A histidine on a short strand of the target, a response regulatory domain-containing protein from Streptomyces, marked one side of the binding site. Beside it ran a helix bearing leucine, alanine and valine side chains.

Target sequence: MITVLLVATDEEAVVLREHIHRNPHFRVISHTPSPRLALAQAHVLLPDVAVLDPSMNGDSDPAVLFTGLRALAPPSGVILRTTPATADFPELGDVLEEGAVHRAPRDDENSLMEALITIGRRRESCDPDR

The binder was a nanobody, numbered here sequentially along its chain, and it started as: QVKLEESGGGLVQAGGSLRLSCAASGRITSNYVMGWFRQTPGKERELVAAINGGNGNTHYADSVKGRFTISRDNAKSTVYLQMNSLKPEDTAVYYCAADRIGTGKEYWGPGTQVTVSS

Structure prediction before any mutation:
């Protein structure tokens, strides 16, 4: 069971939750549109993966959230949902060099699940708690 | 509908202590993450401490570990931040926040000023 935190509007979170739950290996344990409160939630919920959607509130720099997620113990995997406008965002270039960030273009309907499966495979191989 | 209000801020000498309280006017259940953030002029709000209302798990920023303690009183719908060994760099406006686990519903207080003199 791989746990997922969604950072997106309520409307987008409904769509993402439905898509993610088509695979029972993944469970969305929470969502919030607020990047600041997403970081607070992540620290106390310790999700395996955070999915950052462009619909999240723009009142803070997404690089701050990414850096905080990568500083968790253990670090959260990060999936960045992208649009053509955000694919070449220079601030994200600095962030992407720091860790295991997966881009999932919103216009590629398989990309989110492919990223989740990739992260899930890594974390299960590193968590032999059976 | 939750309204949050901070209290306990003020002026204190370095090395001193303050206790911040955050009272919620609505019912805060075990289904919330509560947190304290702080902000200095020209910077973004930063997370100081967080607590899971359900299981009591806590988190602290590295800059405050060992000095600050977050706690809650569910009967009073109140979250506390005990701040010990205060330093001038702890000077900021402190904000209480709550976010509902599962479906996200964020609430913020108006903030309380903490000033630590050297």

All structures were computed, and every effect on binding is an estimate that no experiment has checked.

In the starting model, the backbone of the binder's third variable loop, CDR3, hydrogen-bonded to that histidine, H31, and to target R17 and S30. CDR1, CDR2 and several framework residues covered the target helix from R36 to L45.

The first design changed N to R at position 57 in CDR2 and T to S at position 103 in CDR3. Binder N57 had grazed target V44, while the T103 backbone bonded to H31. Predicted affinity was essentially unchanged, so neither mutation was kept. The arginine reached target V44, L46 and the H43 backbone, but the serine lost the H31 bond. These effects may have cancelled, or both may have been small.

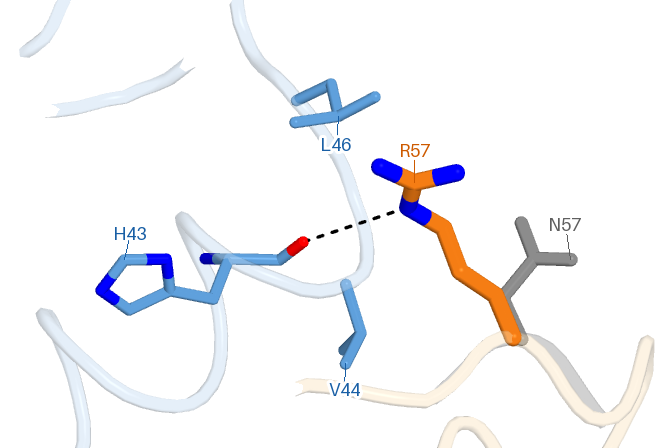
N to R at position 57 near target H43, V44 and L46, with the old side chain gray, the new one orange and target residues blue. Here and below, any dashes link polar atoms that lie close in one sampled model; the text counts only contacts that most of the models share.

Next came I to L at position 101, a CDR3 residue resting against target L45. The modelled interaction became much weaker. Leucine touched target S30 and L45, but binder D99 lost its contacts with T32 and L37, suggesting that a differently branched side chain unsettled the loop.

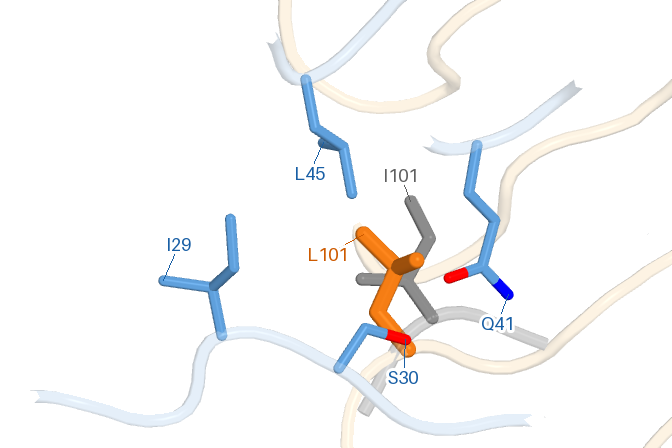
I to L at position 101, with target I29, S30, Q41 and L45.

Another design paired T to A at position 58 with G to E at position 104. Binder T58 had only brushed target V44, whereas G104 shared a backbone hydrogen bond with H31. The pair was predicted to bind worse. Alanine made no steady contact, and glutamate traded H31 for target D10 and P33. The lost bond and the like charge of D10 were plausible costs, although neither mutation was tested alone.

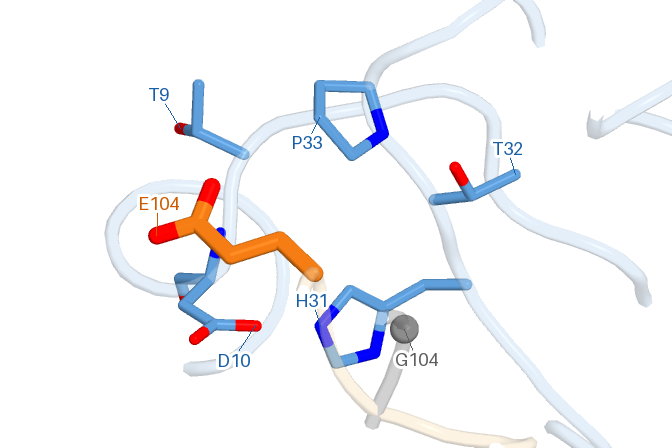
G to E at position 104, with target T9, D10, H31, T32 and P33.

G to I at position 102 replaced a glycine whose backbone bonded to target R17, S30 and H31. Predicted affinity decreased sharply. Of those partners only H31 remained, so this version of the loop apparently could not fit the bulkier residue while keeping its bonds.

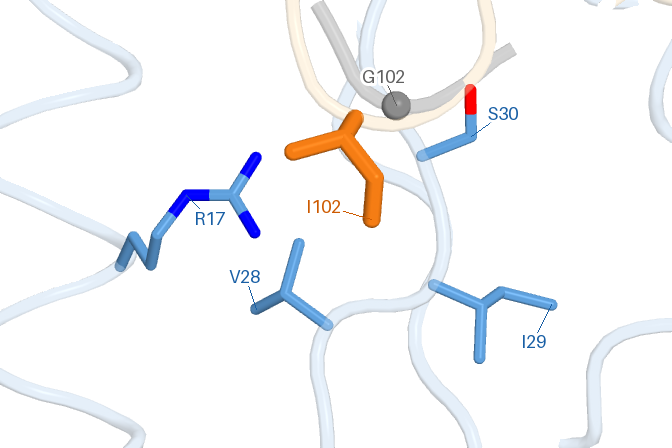
G to I at position 102, with target R17, V28, I29 and S30.

N to D at position 52, where CDR2 lay against target V44, was combined with T to S at position 103, a backbone partner of H31. Together they were expected to hurt considerably. Aspartate still touched target V44, and serine again lost the H31 bond. A charge beside a nonpolar valine may have been costly, since charged groups resist losing their surrounding water.

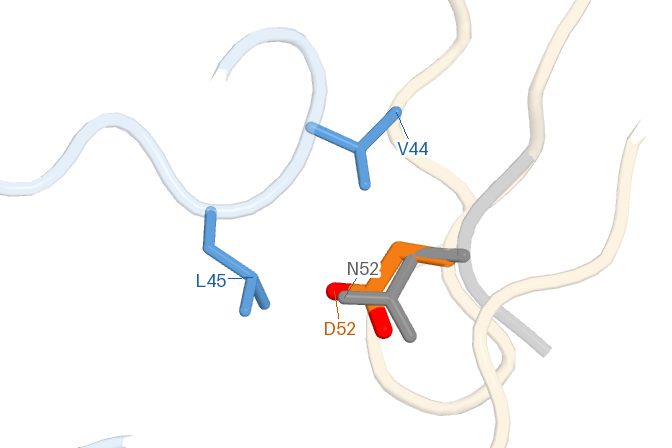
N to D at position 52, with target V44 and L45.

The following design made I to N at position 51, which had scarcely reached target V44, and I to L at position 101, the neighbour of target L45. The modelled interaction weakened. Position 51 stayed peripheral and leucine met target Q41 and L45. New hydrogen bonds appeared elsewhere, but CDR3 lost those to target T32 and R17, which perhaps mattered more.

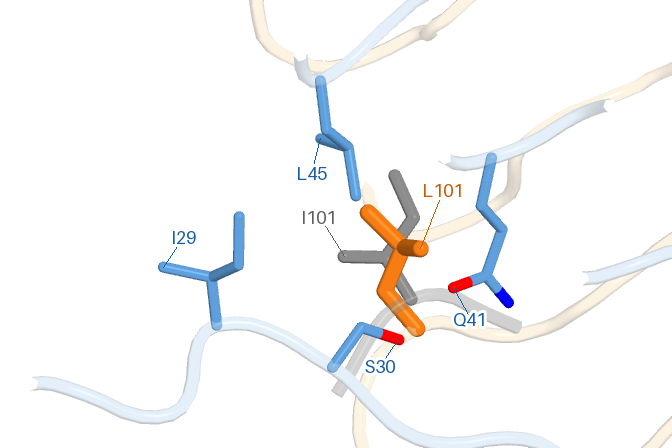
I to L at position 101, with target I29, S30, Q41 and L45.

I to T at the same peripheral position 51 accompanied E to D at position 106, a CDR3 residue lying against target L37. This design was predicted to bind much worse. The shorter acid kept L37 and bonded to target T32, while binder D99 lost its own T32 bond. The two acids may have competed, though the mutation at 51 could also have contributed.

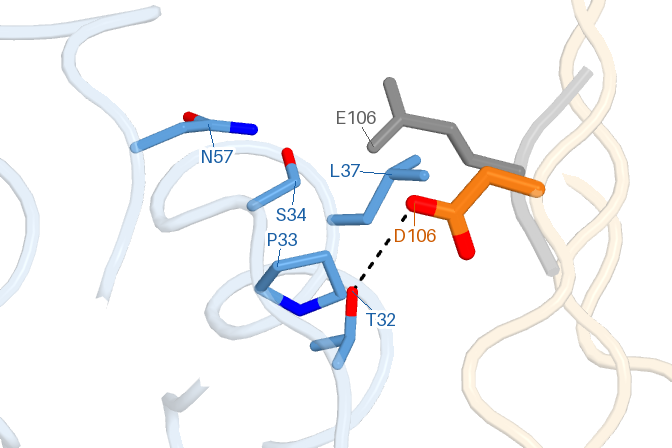
E to D at position 106, with the target's T32, P33, S34, L37 and N57.

Still on the starting sequence, D to M at position 99 replaced a CDR3 acid that hydrogen-bonded to target T32 and Q41 and touched L37. Predicted affinity increased, making this the best design so far. Methionine settled against target L37, A40 and Q41, and binder V33 shifted from A40 to L45. A flexible nonpolar chain probably suited this helix face better than a charge, even one that made hydrogen bonds.

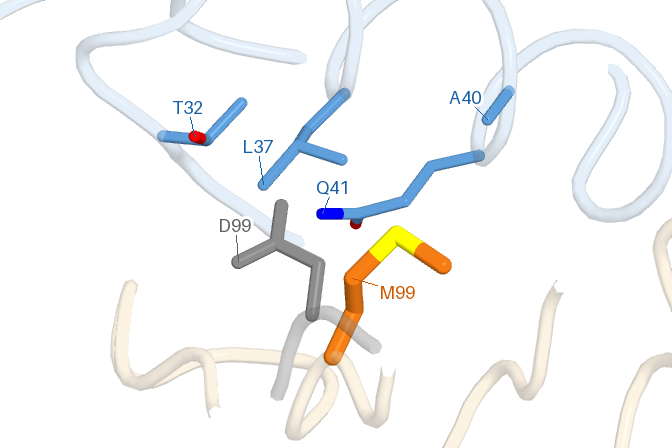
D to M at position 99, with target T32, L37, A40 and Q41.

With M99 carried forward, E to M at position 106 removed a glutamate that now bonded to target T32 as well as touching L37. The mutation was predicted to be severely damaging. The binder could not be placed reliably, leaving no new contacts to interpret. Possibly target T32 needed this polar partner once D99 was gone.

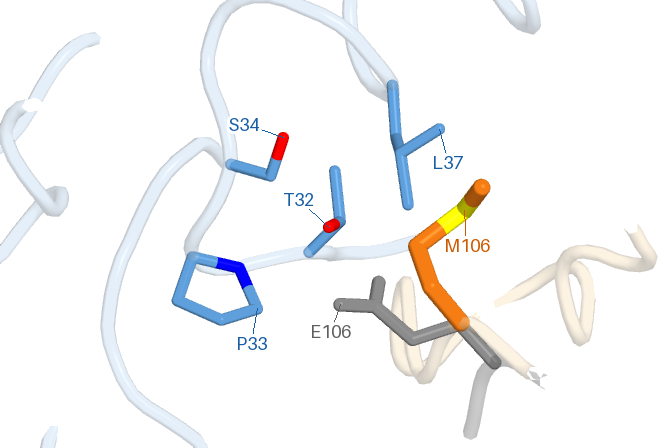
E to M at position 106, laid onto the earlier design's pose, with target T32, P33, S34 and L37.

H to L at position 59 was then joined with I to Q at position 101. Binder H59 had leaned on and hydrogen-bonded to target H43, and I101 had touched L45. Predicted affinity fell steeply, and the model gave no trustworthy arrangement. Losing the histidine's bond, putting a polar group beside target L45, or both could have been responsible.

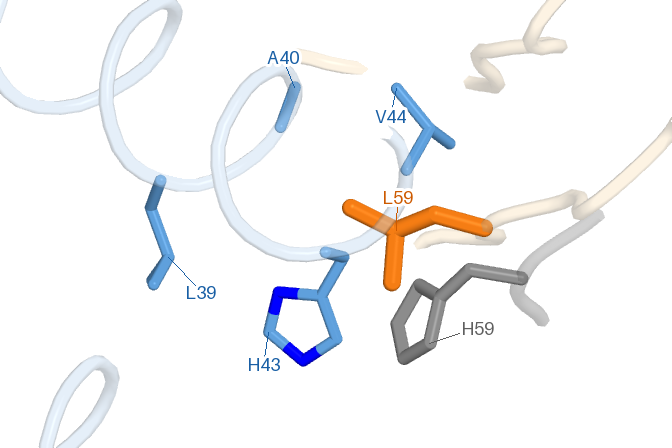
H to L at position 59, with target L39, A40, H43 and V44.

N to R at position 57 returned alone, replacing an asparagine that still only skimmed target V44. It was predicted to be tolerated, without clear benefit, and was not kept. Arginine again contacted target V44, L46 and the H43 backbone, showing that extra contacts need not raise predicted affinity.

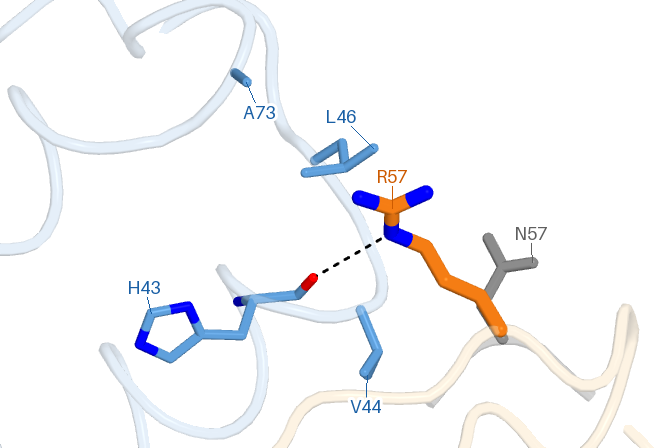
N to R at position 57, with target H43, V44, L46 and A73.

I to L at position 101, against target L45, was retried in the presence of M99. The modelled interaction stayed about as strong, and isoleucine was retained. Leucine touched target S30 and L45, while the loop lost backbone bonds to S30 and H31. Its earlier penalty may have depended on disturbing binder D99, which was now absent.

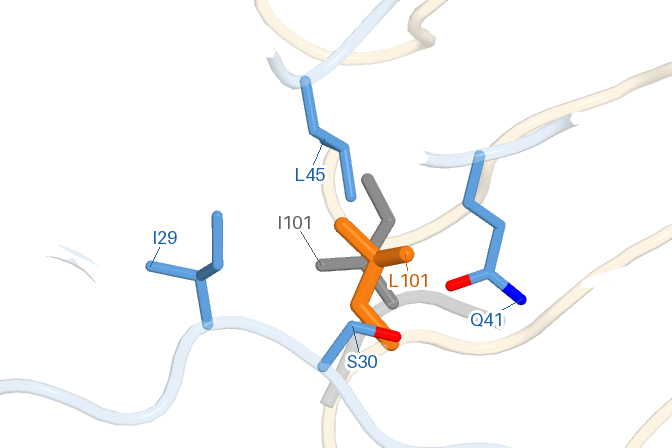
I to L at position 101, with target I29, S30, Q41 and L45.

G to P at position 104 altered the residue paired backbone to backbone with target H31. The design was predicted to bind worse. Proline touched H31 without that bond, and binder G102 lost its bond to target S30. Proline has no backbone amide hydrogen and restricts loop shape, and either feature could explain the result.

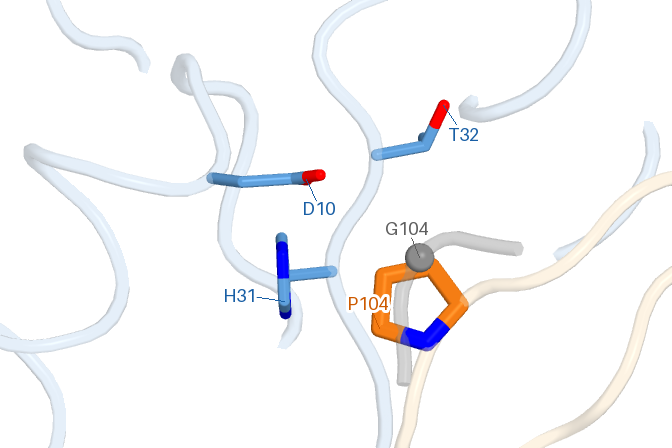
G to P at position 104, with target D10, H31 and T32.

G to D at position 102 and G to L at position 104 together replaced the glycines that bonded to target R17, S30 and H31. They were expected to hurt badly. No dependable binding geometry emerged, so crowding along the target strand was only a possible explanation.

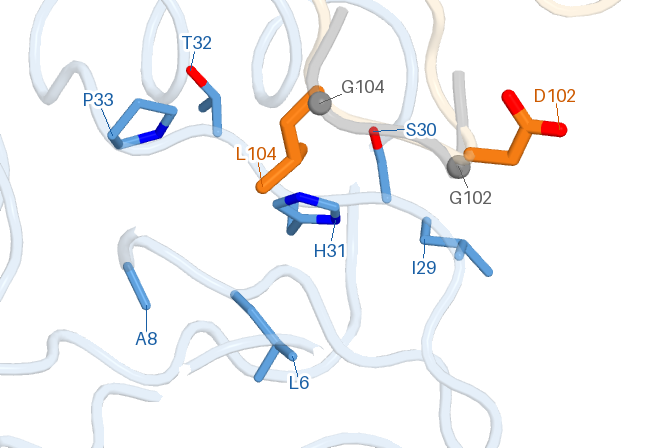
G to D at position 102 and G to L at position 104, laid onto the earlier design's pose, with target residues including S30, H31 and T32.

N to D at position 52 was next made alone, where asparagine now both touched target V44 and bonded to its backbone. Predicted affinity decreased. Aspartate kept the contact but lost the bond, probably because it cannot donate a hydrogen to a backbone carbonyl as an amide can.

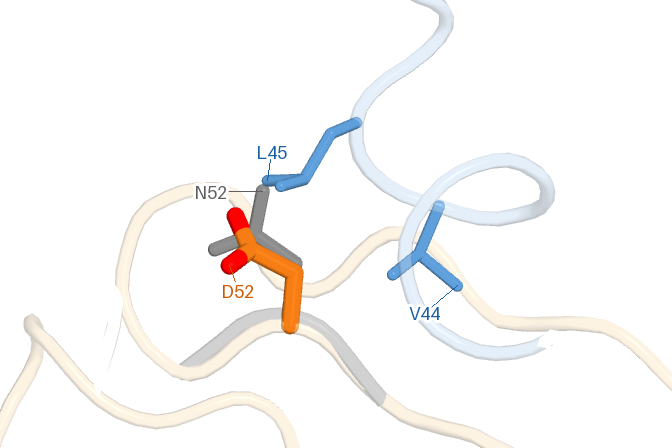
N to D at position 52, with target V44 and L45.

A to H at position 50, in light contact with target A40 and V44, came with G to L at position 102, the backbone partner of R17 and S30. The combination was predicted to be highly damaging, and the binder's placement became uncertain. Either larger side chain might have obstructed the fit.

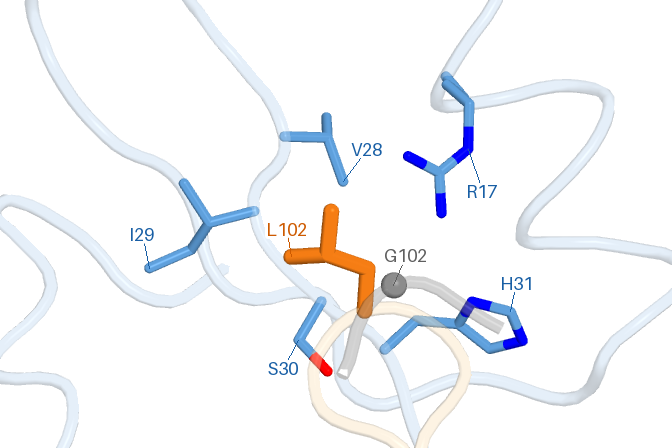
G to L at position 102, laid onto the earlier design's pose, with target R17 and V28 to H31.

Another pairing was N to R at position 57, on the fringe of target V44, with G to I at position 102, bonded to target R17 and S30. The modelled interaction grew stronger, and both were kept. Arginine lay against target V44 and L46, while isoleucine held the R17 bond and touched I29. Binder I101 gained a backbone bond to target H31, and binder K105 formed a salt bridge with D10. Because the arginine alone had been neutral, the isoleucine probably contributed. Its contrasting effect in the starting design suggested that it needed M99, R57 or both.

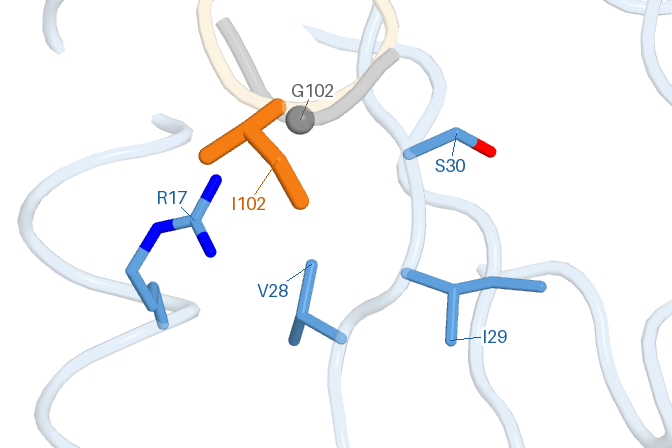
G to I at position 102, with target R17, V28, I29 and S30.

That design, carrying R57, M99 and I102, was the best overall. Its interface was modelled with confidence, and it was predicted to bind far better than the start.

Final sequence: QVKLEESGGGLVQAGGSLRLSCAASGRITSNYVMGWFRQTPGKERELVAAINGGNGRTHYADSVKGRFTISRDNAKSTVYLQMNSLKPEDTAVYYCAAMRIITGKEYWGPGTQVTVSS

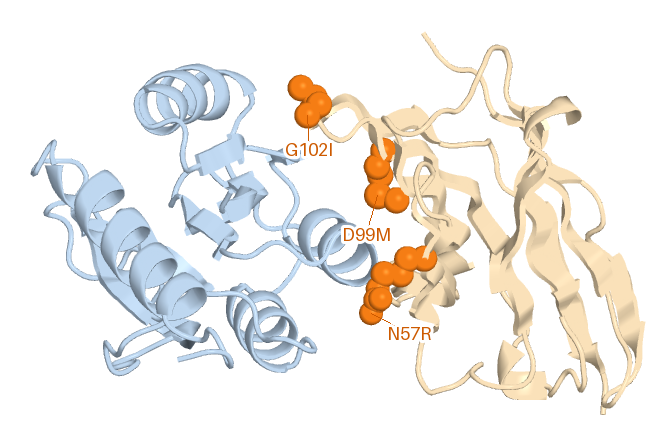
The final complex, with the target pale blue, the binder pale orange and side chains that differ from the start as orange spheres.

The predictions favored a binder that covered the target helix with nonpolar side chains: V33, F37, L47 and W108, methionine in place of aspartate at 99, and isoleucine at 101. They also favored keeping selected polar residues, namely an amide at 52 for the target V44 backbone, glutamate at 106 near T32 and L37, and, less certainly, histidine at 59 for H43.

Along the target strand, the predictions favored backbone pairing with H31, glycine at binder position 104, and isoleucine at 102 only in the company of M99 and R57. The choices to avoid were an acid at 52, methionine at 106, and proline or probably any bulky residue at 104. Mutations at 101 and 102 had to be judged in context, since the same substitution fared differently as the rest of the binder changed.